User: The target is killer cell lectin-like receptor subfamily B member 1B allele A, from Palaeognathae.

Target sequence: MGNGCGTAVPVDSEAAVRRRLRAALCPPPQGQDPAEGDGCRLCPPGWPRRGRKCYWVADGFRSWNGSREDCAGRGTELLTPGDCAELKFIEEIAKNPSKYFWIGLSFASAGTGWTRLSRSCPERSGLPPGSPRAGKGCGALKGGRILAESCGSALPWICQKAAVDL

Starting minibinder: MSDEELRDEFIAKVIILLKIAPKWGLEDGVAWFKYYLKKLEEFFDGLPISEEMREWMEKYVDKLIKIIDEVEEENR

Modelled complex:
């Protein structure tokens, strides 16, 4: 039945409808902070969010490559920490300071991002991956600190993806 | 706001959710959409709406979820 056929959709612009949807799904916080000032960022259910990133903490055990492949299969990538505040946030959501978690650092990928993080967050930055003598070519987190581990070790891991902007 | 206007408003918002729904893996994208569709329904349930509007919305949401589940099954 064509009920509503011939009833025009309101002439409101898509932007106006989107703004009202944003108000419905991302109500302003009690403190009247416009949510870091930049709108509404939506993660999958149960995934913690920080800024423009969504995180997923795996409870299984895989090698570094196996962990990277798991993240890729979920449309994500291994966590690439950008600053000290992000590392502190990860420490909080990982919940167990004794656990190691794979992240997206390896001997081949230790570059400008690692250098910047080591400079801005030396207290949480261990030796970069790629110490060939130790056979530890992959990056992990423990207690909010980055360290190198053997890439074949079976560890939990953390994936990241971009939040959807509404 | 009349029930017709409320239905049109709800549908317009659902259309935007569909347009922005992420193209991650199918399962994660479907989970994202279902979750925020339900949050939108909860928002409208909190408004002073008629029982007829509430019943319509519940059936509309259930129908959408059924269609999405069928699409997800077909792409398994």
């Amino acid at each position: 039945m064509g009920n509503g056929c011939g009833t025009a959709v309101p002439v409101d612009s898509e932007a106006a409808v989107r703004r009202r949807l944003r108000a419905a799904l991302c109500p302003p916080p009690q403190g009247q902070d416009p949510a870091e000032g930049d709108g509404c960022r939506l993660c999958p259910p149960g995934w913690p969010r920080r800024g423009r990133k969504c995180y997923w903490v795996a409870d299984g055990f895989r090698s570094w490559n196996g962990s990277r492949e798991d993240c890729a299969g979920r449309g994500t990538e291994l966590l690439t920490p950008g600053d000290c505040a992000e590392l502190k946030f990860i420490e909080e959501i990982a919940k167990n300071p004794s656990k190691y978690f794979w992240i997206g650092l390896s001997f081949a990928s230790a570059g400008t991002g690692w250098t910047r993080l080591s400079r801005s967050c030396p207290e949480r930055s261990g030796l970069p991956p790629g110490s060939p003598r130790a056979g530890k070519g992959c990056g992990a987190l423990k207690g909010g600190r980055i360290l190198a581990e053997s890439c074949g070790s079976a560890l939990p891991w953390i994936c990241q993806k971009a939040a959807v902007d509404l | 706001m009349s029930d017709e206007e409320l239905r049109d408003e709800f549908i317009a918002k659902v259309i935007i959710l569909l347009k922005i729904a992420p193209k991650w893996g199918l399962e994660d994208g479907v989970a994202w959409f279902k979750y925020y569709l339900k949050k939108l329904e909860e928002f409208f349930d909190g408004l002073p709406i008629s029982e007829e509007m509430r019943e319509w919305m519940e059936k509309y949401v259930d129908k959408l979820i059924k269609i999405i589940d069928e699409v997800e099954e077909e792409n398994r």

Model: All structures and outcomes here are computed predictions rather than measurements, so real binding may differ.

User: Round 1 makes Pro22Gly, Gly25Asn and Glu52Asp in the binder. Pro22 rests on target Val164, Gly25 grazes target Arg74 and Gly75, and Glu52 has no lasting contact. How does predicted binding change?

Model: It erodes sharply, and the model finds no reliable bound arrangement. Losing proline's rigidity or glycine's flexibility might disturb the turn after helix 1. The starting sequence remains the working design.

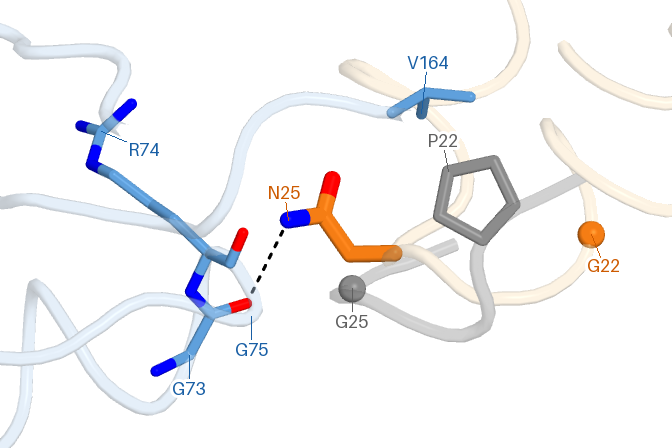
Gly25Asn and Pro22Gly near target Arg74, Gly75 and Val164, with old side chains gray, new ones orange and target residues blue. Here and below, any dashes link polar atoms that lie close in one sampled model; the text follows the consensus of the predictions, so the two can differ.

User: Round 2 tries Glu4Leu, Asp28His and Phe43Val. Glu4 has no steady partner, Asp28 brushes target Trp47, Arg74 and Lys161, and Phe43 meets target Ala24. Is predicted binding lower or higher?

Model: Much lower, with no convincing complex. Valine may suit helix 2 poorly, but the three effects cannot be separated.

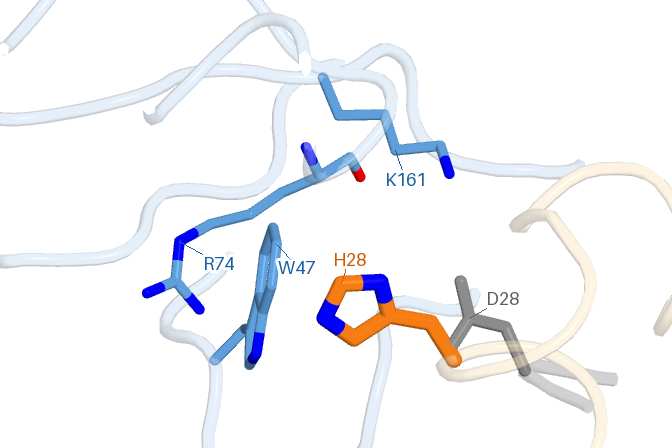
Asp28His beside target Trp47, Arg74 and Lys161.

User: Round 3 brings Glu9Asp, Ala12Phe and Ala31Glu. Glu9 forms a salt bridge with target Arg20 near target Asp12, while Ala12 and Ala31 touch target Val17 and Pro45, respectively. Better binder, worse or equivalent?

Model: A far worse predicted binder, with uncertain placement. Shorter aspartate could strain the salt bridge, and replacing the alanines could crowd the interface.

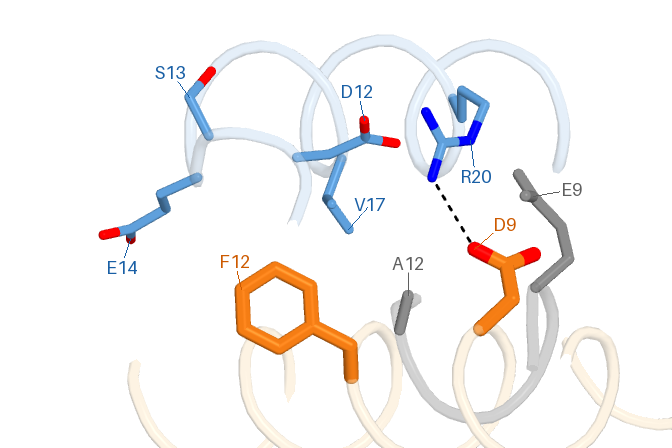
Glu9Asp and Ala12Phe near target Asp12, Val17 and Arg20.

User: Round 4 combines Glu4His, Tyr36Phe and Lys39Tyr. Glu4 is unengaged and Lys39 skims target Leu25. Tyr36 lies against target Leu25 and Leu42 and hydrogen-bonds to the target's Cys43 backbone. What happens to binding?

Model: It is predicted to fall steeply, leaving no dependable pose. Phenylalanine lacks the hydroxyl for that hydrogen bond, which is one plausible contributor.

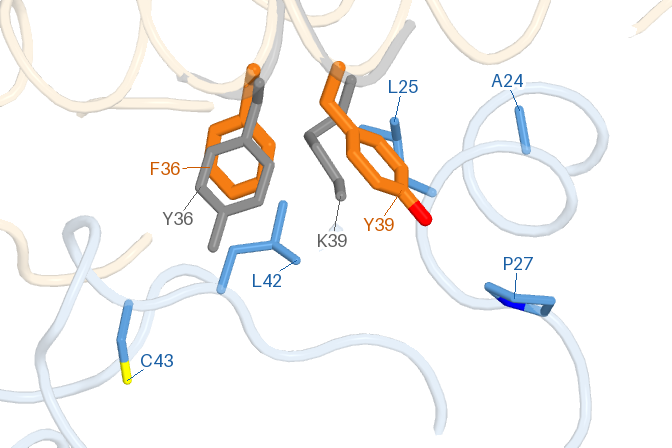
Tyr36Phe and Lys39Tyr, overlaid on the earlier pose, near target Leu25, Leu42 and Cys43.

User: Round 5 makes Ala12Lys, Trp32Phe and Asp45Glu. Ala12 touches target Val17, and Asp45 has no regular contact. Trp32 covers target Leu42, Cys43, Pro44 and Val164, hydrogen-bonding to the Leu42 backbone. Is expected binding lower or higher?

Model: Far lower, and the binder cannot be placed reliably. Phenylalanine cannot donate that hydrogen bond, but this round does not show which mutation matters.

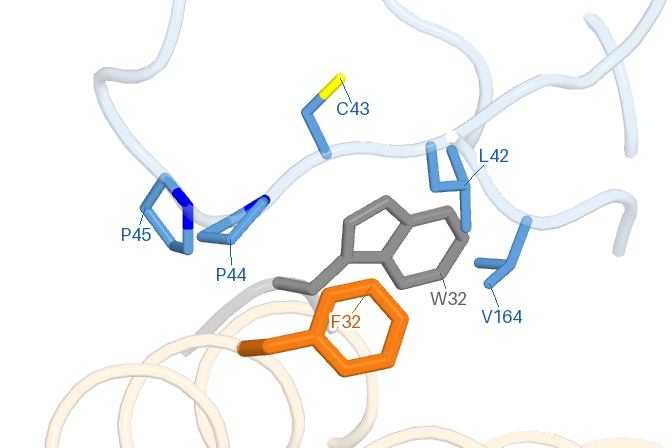
Trp32Phe among target Leu42, Cys43, Pro44 and Val164.

User: Round 6 is Trp24Phe alone. Trp24, at the end of helix 1, nestles against target Pro44, Lys161 and Val164. Better, worse or equivalent?

Model: Far worse in the prediction, with no trustworthy pose. The smaller ring probably fills this patch less well than tryptophan's double ring.

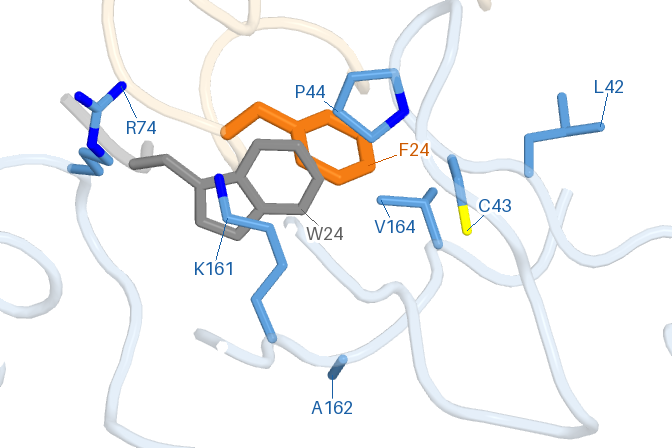
Trp24Phe beside target Pro44, Lys161 and Val164.

User: Round 7 tries Glu4Ser, Glu9Arg and Asp28Leu. Glu4 has no partner, Glu9 pairs with target Arg20, and Asp28 lightly touches target Trp47, Arg74 and Lys161. How does binding respond?

Model: Modelled binding drops heavily, and no clear complex emerges. Removing acidic side chains near the target's arginines may cost electrostatic attraction.

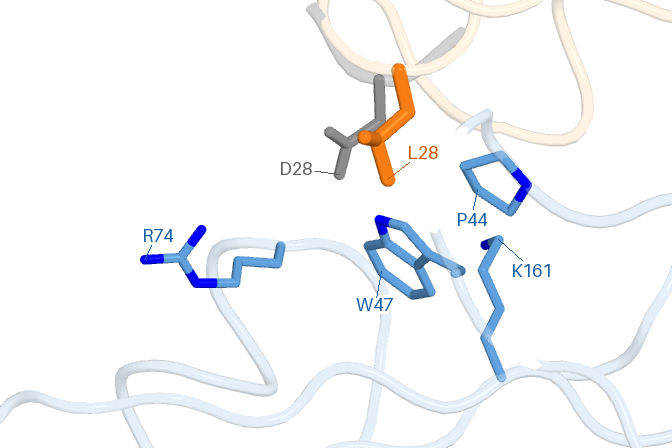
Asp28Leu near target Trp47, Arg74 and Lys161.

User: Round 8 brings Trp24Tyr, Asp28Tyr and Phe43Ile. On the target, Trp24 occupies the Pro44 patch, Asp28 borders Trp47 and Arg74, and Phe43 meets Ala24. Lower or higher predicted binding?

Model: Much lower, without a settled arrangement. Losing Trp24 could be enough, as round 6 suggests, though the other mutations may contribute.

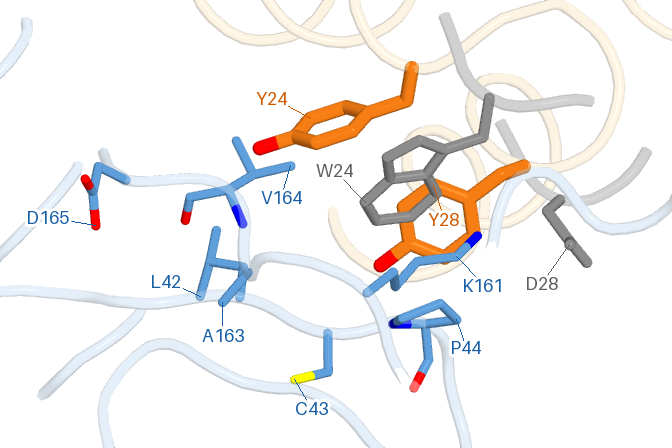
Trp24Tyr and Asp28Tyr, overlaid on the earlier pose, near target Pro44, Lys161 and Val164.

User: Round 9 is Leu40Ile. Leu40, in helix 2, leans on target Leu21 and Leu25. How does it rate?

Model: As a far worse predicted binder, with no credible docking. Isoleucine is equally large but branches nearer the backbone, which may upset the helix or its packing. The working design is still the starting sequence.

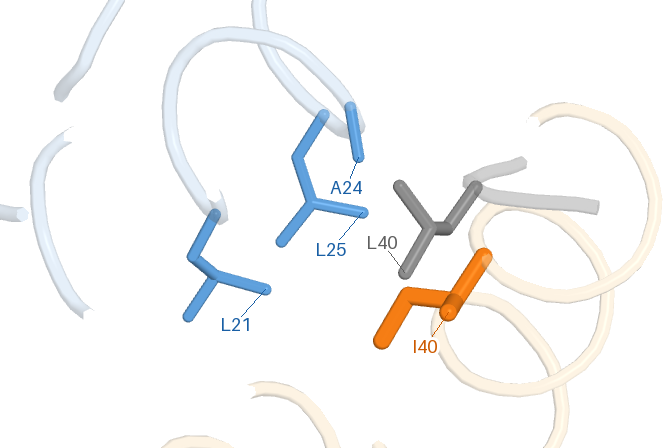
Leu40Ile beside target Leu21, Ala24 and Leu25.

User: Round 10 combines Ala12Lys, Lys23Gln and Trp32Phe. Ala12 touches target Val17, Lys23 has no stable contact, and Trp32 holds target Leu42, Cys43, Pro44 and Val164. How does binding change?

Model: The mutations boost predicted binding, and this becomes the working design. The pose shifts. Phe32 keeps the same neighbors without the hydrogen bond, Gln23 grazes target Arg74, Gly75, Lys161 and Val164, and Lys12 sits near the target's like-charged Arg18.

Elsewhere, binder Trp24 gains target Trp47, and binder Met1 reaches target Glu14 and Val17. Binder Glu9 loses its bridge to target Arg20 but escapes the target's Asp12, while binder Lys13 leaves Arg20's positive charge.

Round 5 shared two of these mutations, so the difference lies in adding Lys23Gln, omitting Asp45Glu, or both.

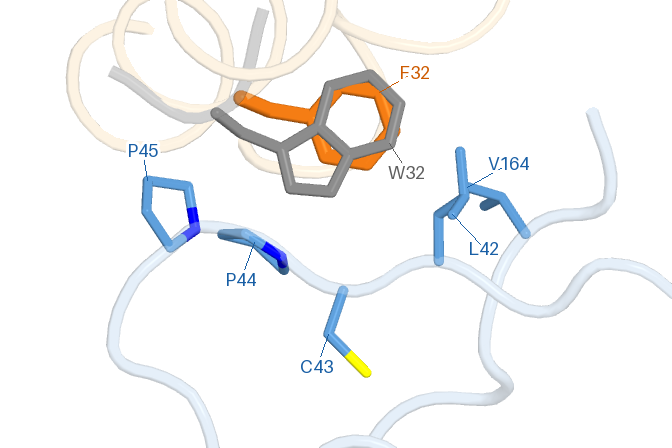
Trp32Phe, with the old binder overlaid on the new pose, near target Leu42, Pro44 and Val164.

User: Round 11 adds Tyr35Phe, Tyr36Ile and Phe44Trp. Tyr35 rests on target Pro45 and Phe44 on target Leu21, while Tyr36 touches target Leu42 and bonds to the target's Cys43 backbone. Is computed binding lower or higher?

Model: Far lower, with no reliable placement. As in round 4, Tyr36's hydroxyl disappears, which is suggestive, although neither round isolates it.

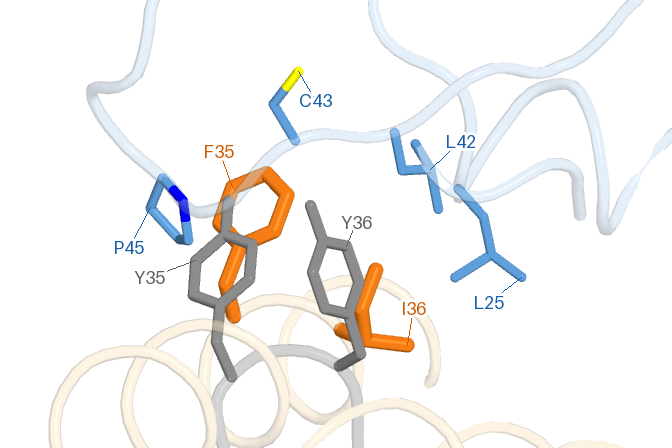
Tyr36Ile and Tyr35Phe near target Leu42, Cys43 and Pro45.

User: Round 12 makes Glu9Arg, Lys13His and Ile20Lys in helix 1. Glu9 now pairs with target Arg18 near target Glu14, Lys13 touches target Leu21, and Ile20 touches target Val164. Better, worse or equivalent?

Model: A much worse predicted binder. Arg9 forms a salt bridge with target Glu14 but lies near Arg18, His13 and Lys20 keep the old partners, and binder Met1 gains target Ser13. These contacts do not explain so large a drop, though a charge against hydrophobic Val164 may be costly.

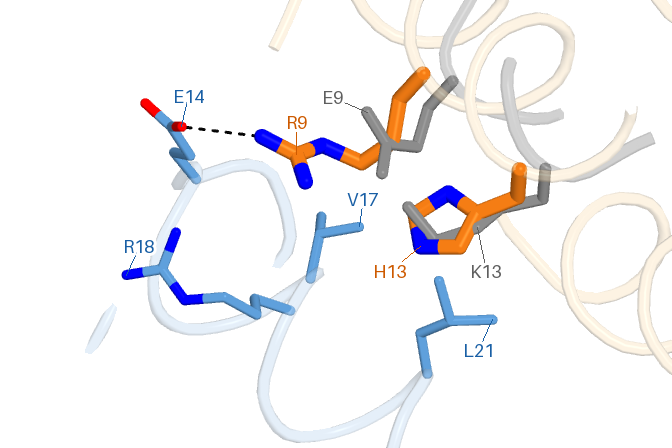
Glu9Arg and Lys13His near target Glu14, Arg18 and Leu21.

User: Round 13 tries Trp24Phe on this working design, where Trp24 contacts target Pro44, Trp47, Cys54, Lys161 and Val164. What does it do to binding?

Model: It erodes predicted binding. On the target, Phe24 loses Trp47 and Cys54 and picks up Cys43. Binder Gln23 gains a backbone hydrogen bond to target Lys161, but binder Tyr36 loses its bond to Cys43. Again, the larger ring seems to fit better.

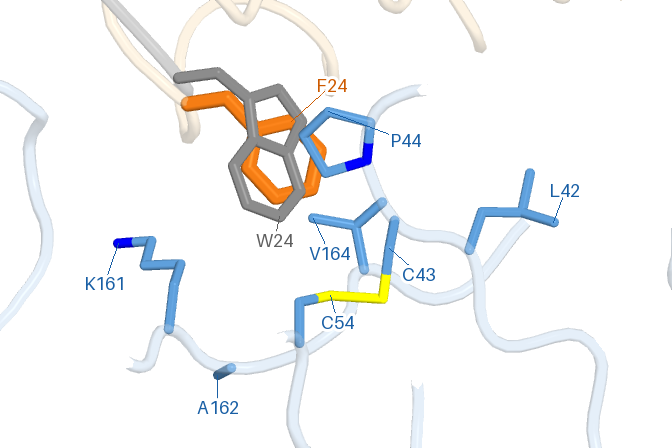
Trp24Phe among target Cys43, Pro44, Cys54, Lys161 and Val164.

User: Round 14 is Phe43His. Phe43, in helix 2, currently spans target Val17, Arg20, Leu21 and Ala24. Is predicted binding lower or higher?

Model: Much higher, making this the working design. His43 touches only target Ala24. Binder Glu9 regains its salt bridge with target Arg20, despite nearing target Asp12, which now pairs with binder Lys12. Binder Met1 loses target Glu14 and Val17, and binder Leu40 loses target Leu21. The smaller, more polar ring may leave Arg20 room to pair, letting helix 1 match the target's charges better.

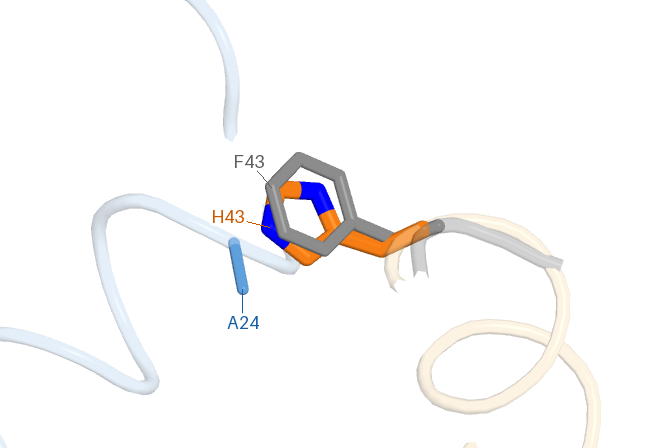
Phe43His beside target Ala24, with the old binder overlaid on the new pose.

User: Round 15 brings Ile16Lys, Ala31Trp and Tyr35Ile. Ile16 lies against target Glu14 and Leu21, while Ala31 and Tyr35 both touch target Pro45. Better, worse or equivalent?

Model: Far worse by prediction, with no convincing complex. A charge beside target Leu21 or reshaped packing around Pro45 could be responsible.

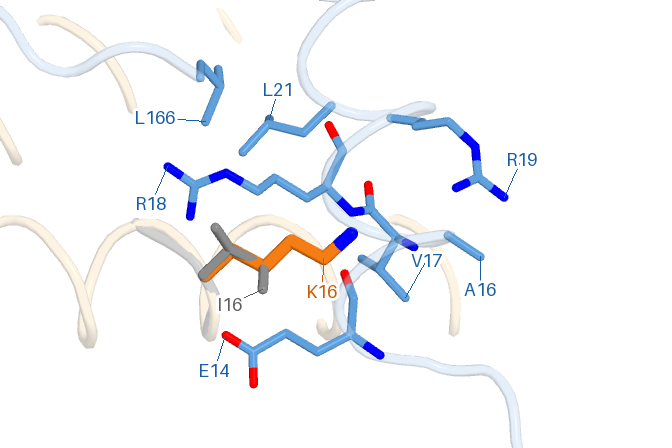
Ile16Lys, overlaid on the earlier pose, near target Glu14, Val17 and Leu21.

User: Which design is best overall?

Model: The round 14 design, carrying Ala12Lys, Lys23Gln, Trp32Phe and Phe43His. Its interface is confidently modelled, and it is predicted to bind far better than the start.

Final sequence: MSDEELRDEFIKKVIILLKIAPQWGLEDGVAFFKYYLKKLEEHFDGLPISEEMREWMEKYVDKLIKIIDEVEEENR

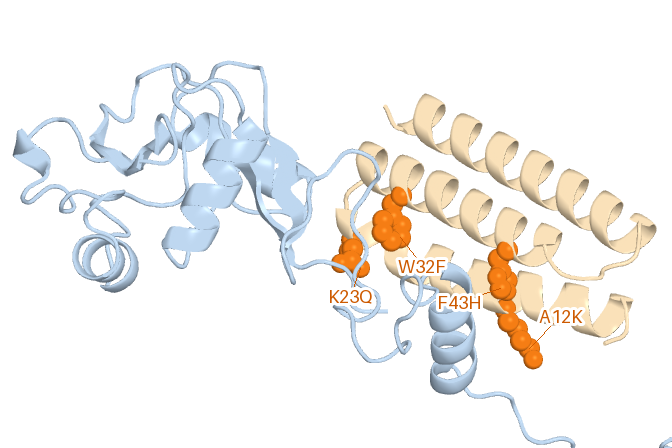
The whole final complex, with the target pale blue, the binder pale orange and side chains that differ from the start as orange spheres.

User: What does this target want from a binder?

Model: The predictions favor aromatic packing around the target's Leu42 to Pro45 loop. Binder Trp24 has the clearest support, reaching from target Pro44 to Trp47, Cys54, Lys161 and Val164. Beside it sit binder Phe32, small Ala31, Tyr35, and Tyr36 with its hydrogen bond to the target backbone.

Along helix 1, the favored design places hydrophobic Ile16 and Leu17, together with Lys13's chain, against target Leu21, and Ile20 against target Val164. Salt bridges border this core: binder Glu9, Lys12, Lys19 and Asp28 pair with target Arg20, Asp12, Glu14 and Arg74, respectively. Neutral Gln23 lies against target Lys161, and histidine is favored over phenylalanine at binder position 43.

The predictions argue against shrinking Trp24 and, in the starting design, against isoleucine at position 40. More tentatively, since these mutations came in groups, they disfavor removing Tyr36's hydroxyl, charging positions 16 or 20, enlarging Ala31, or replacing Glu9 or Asp28.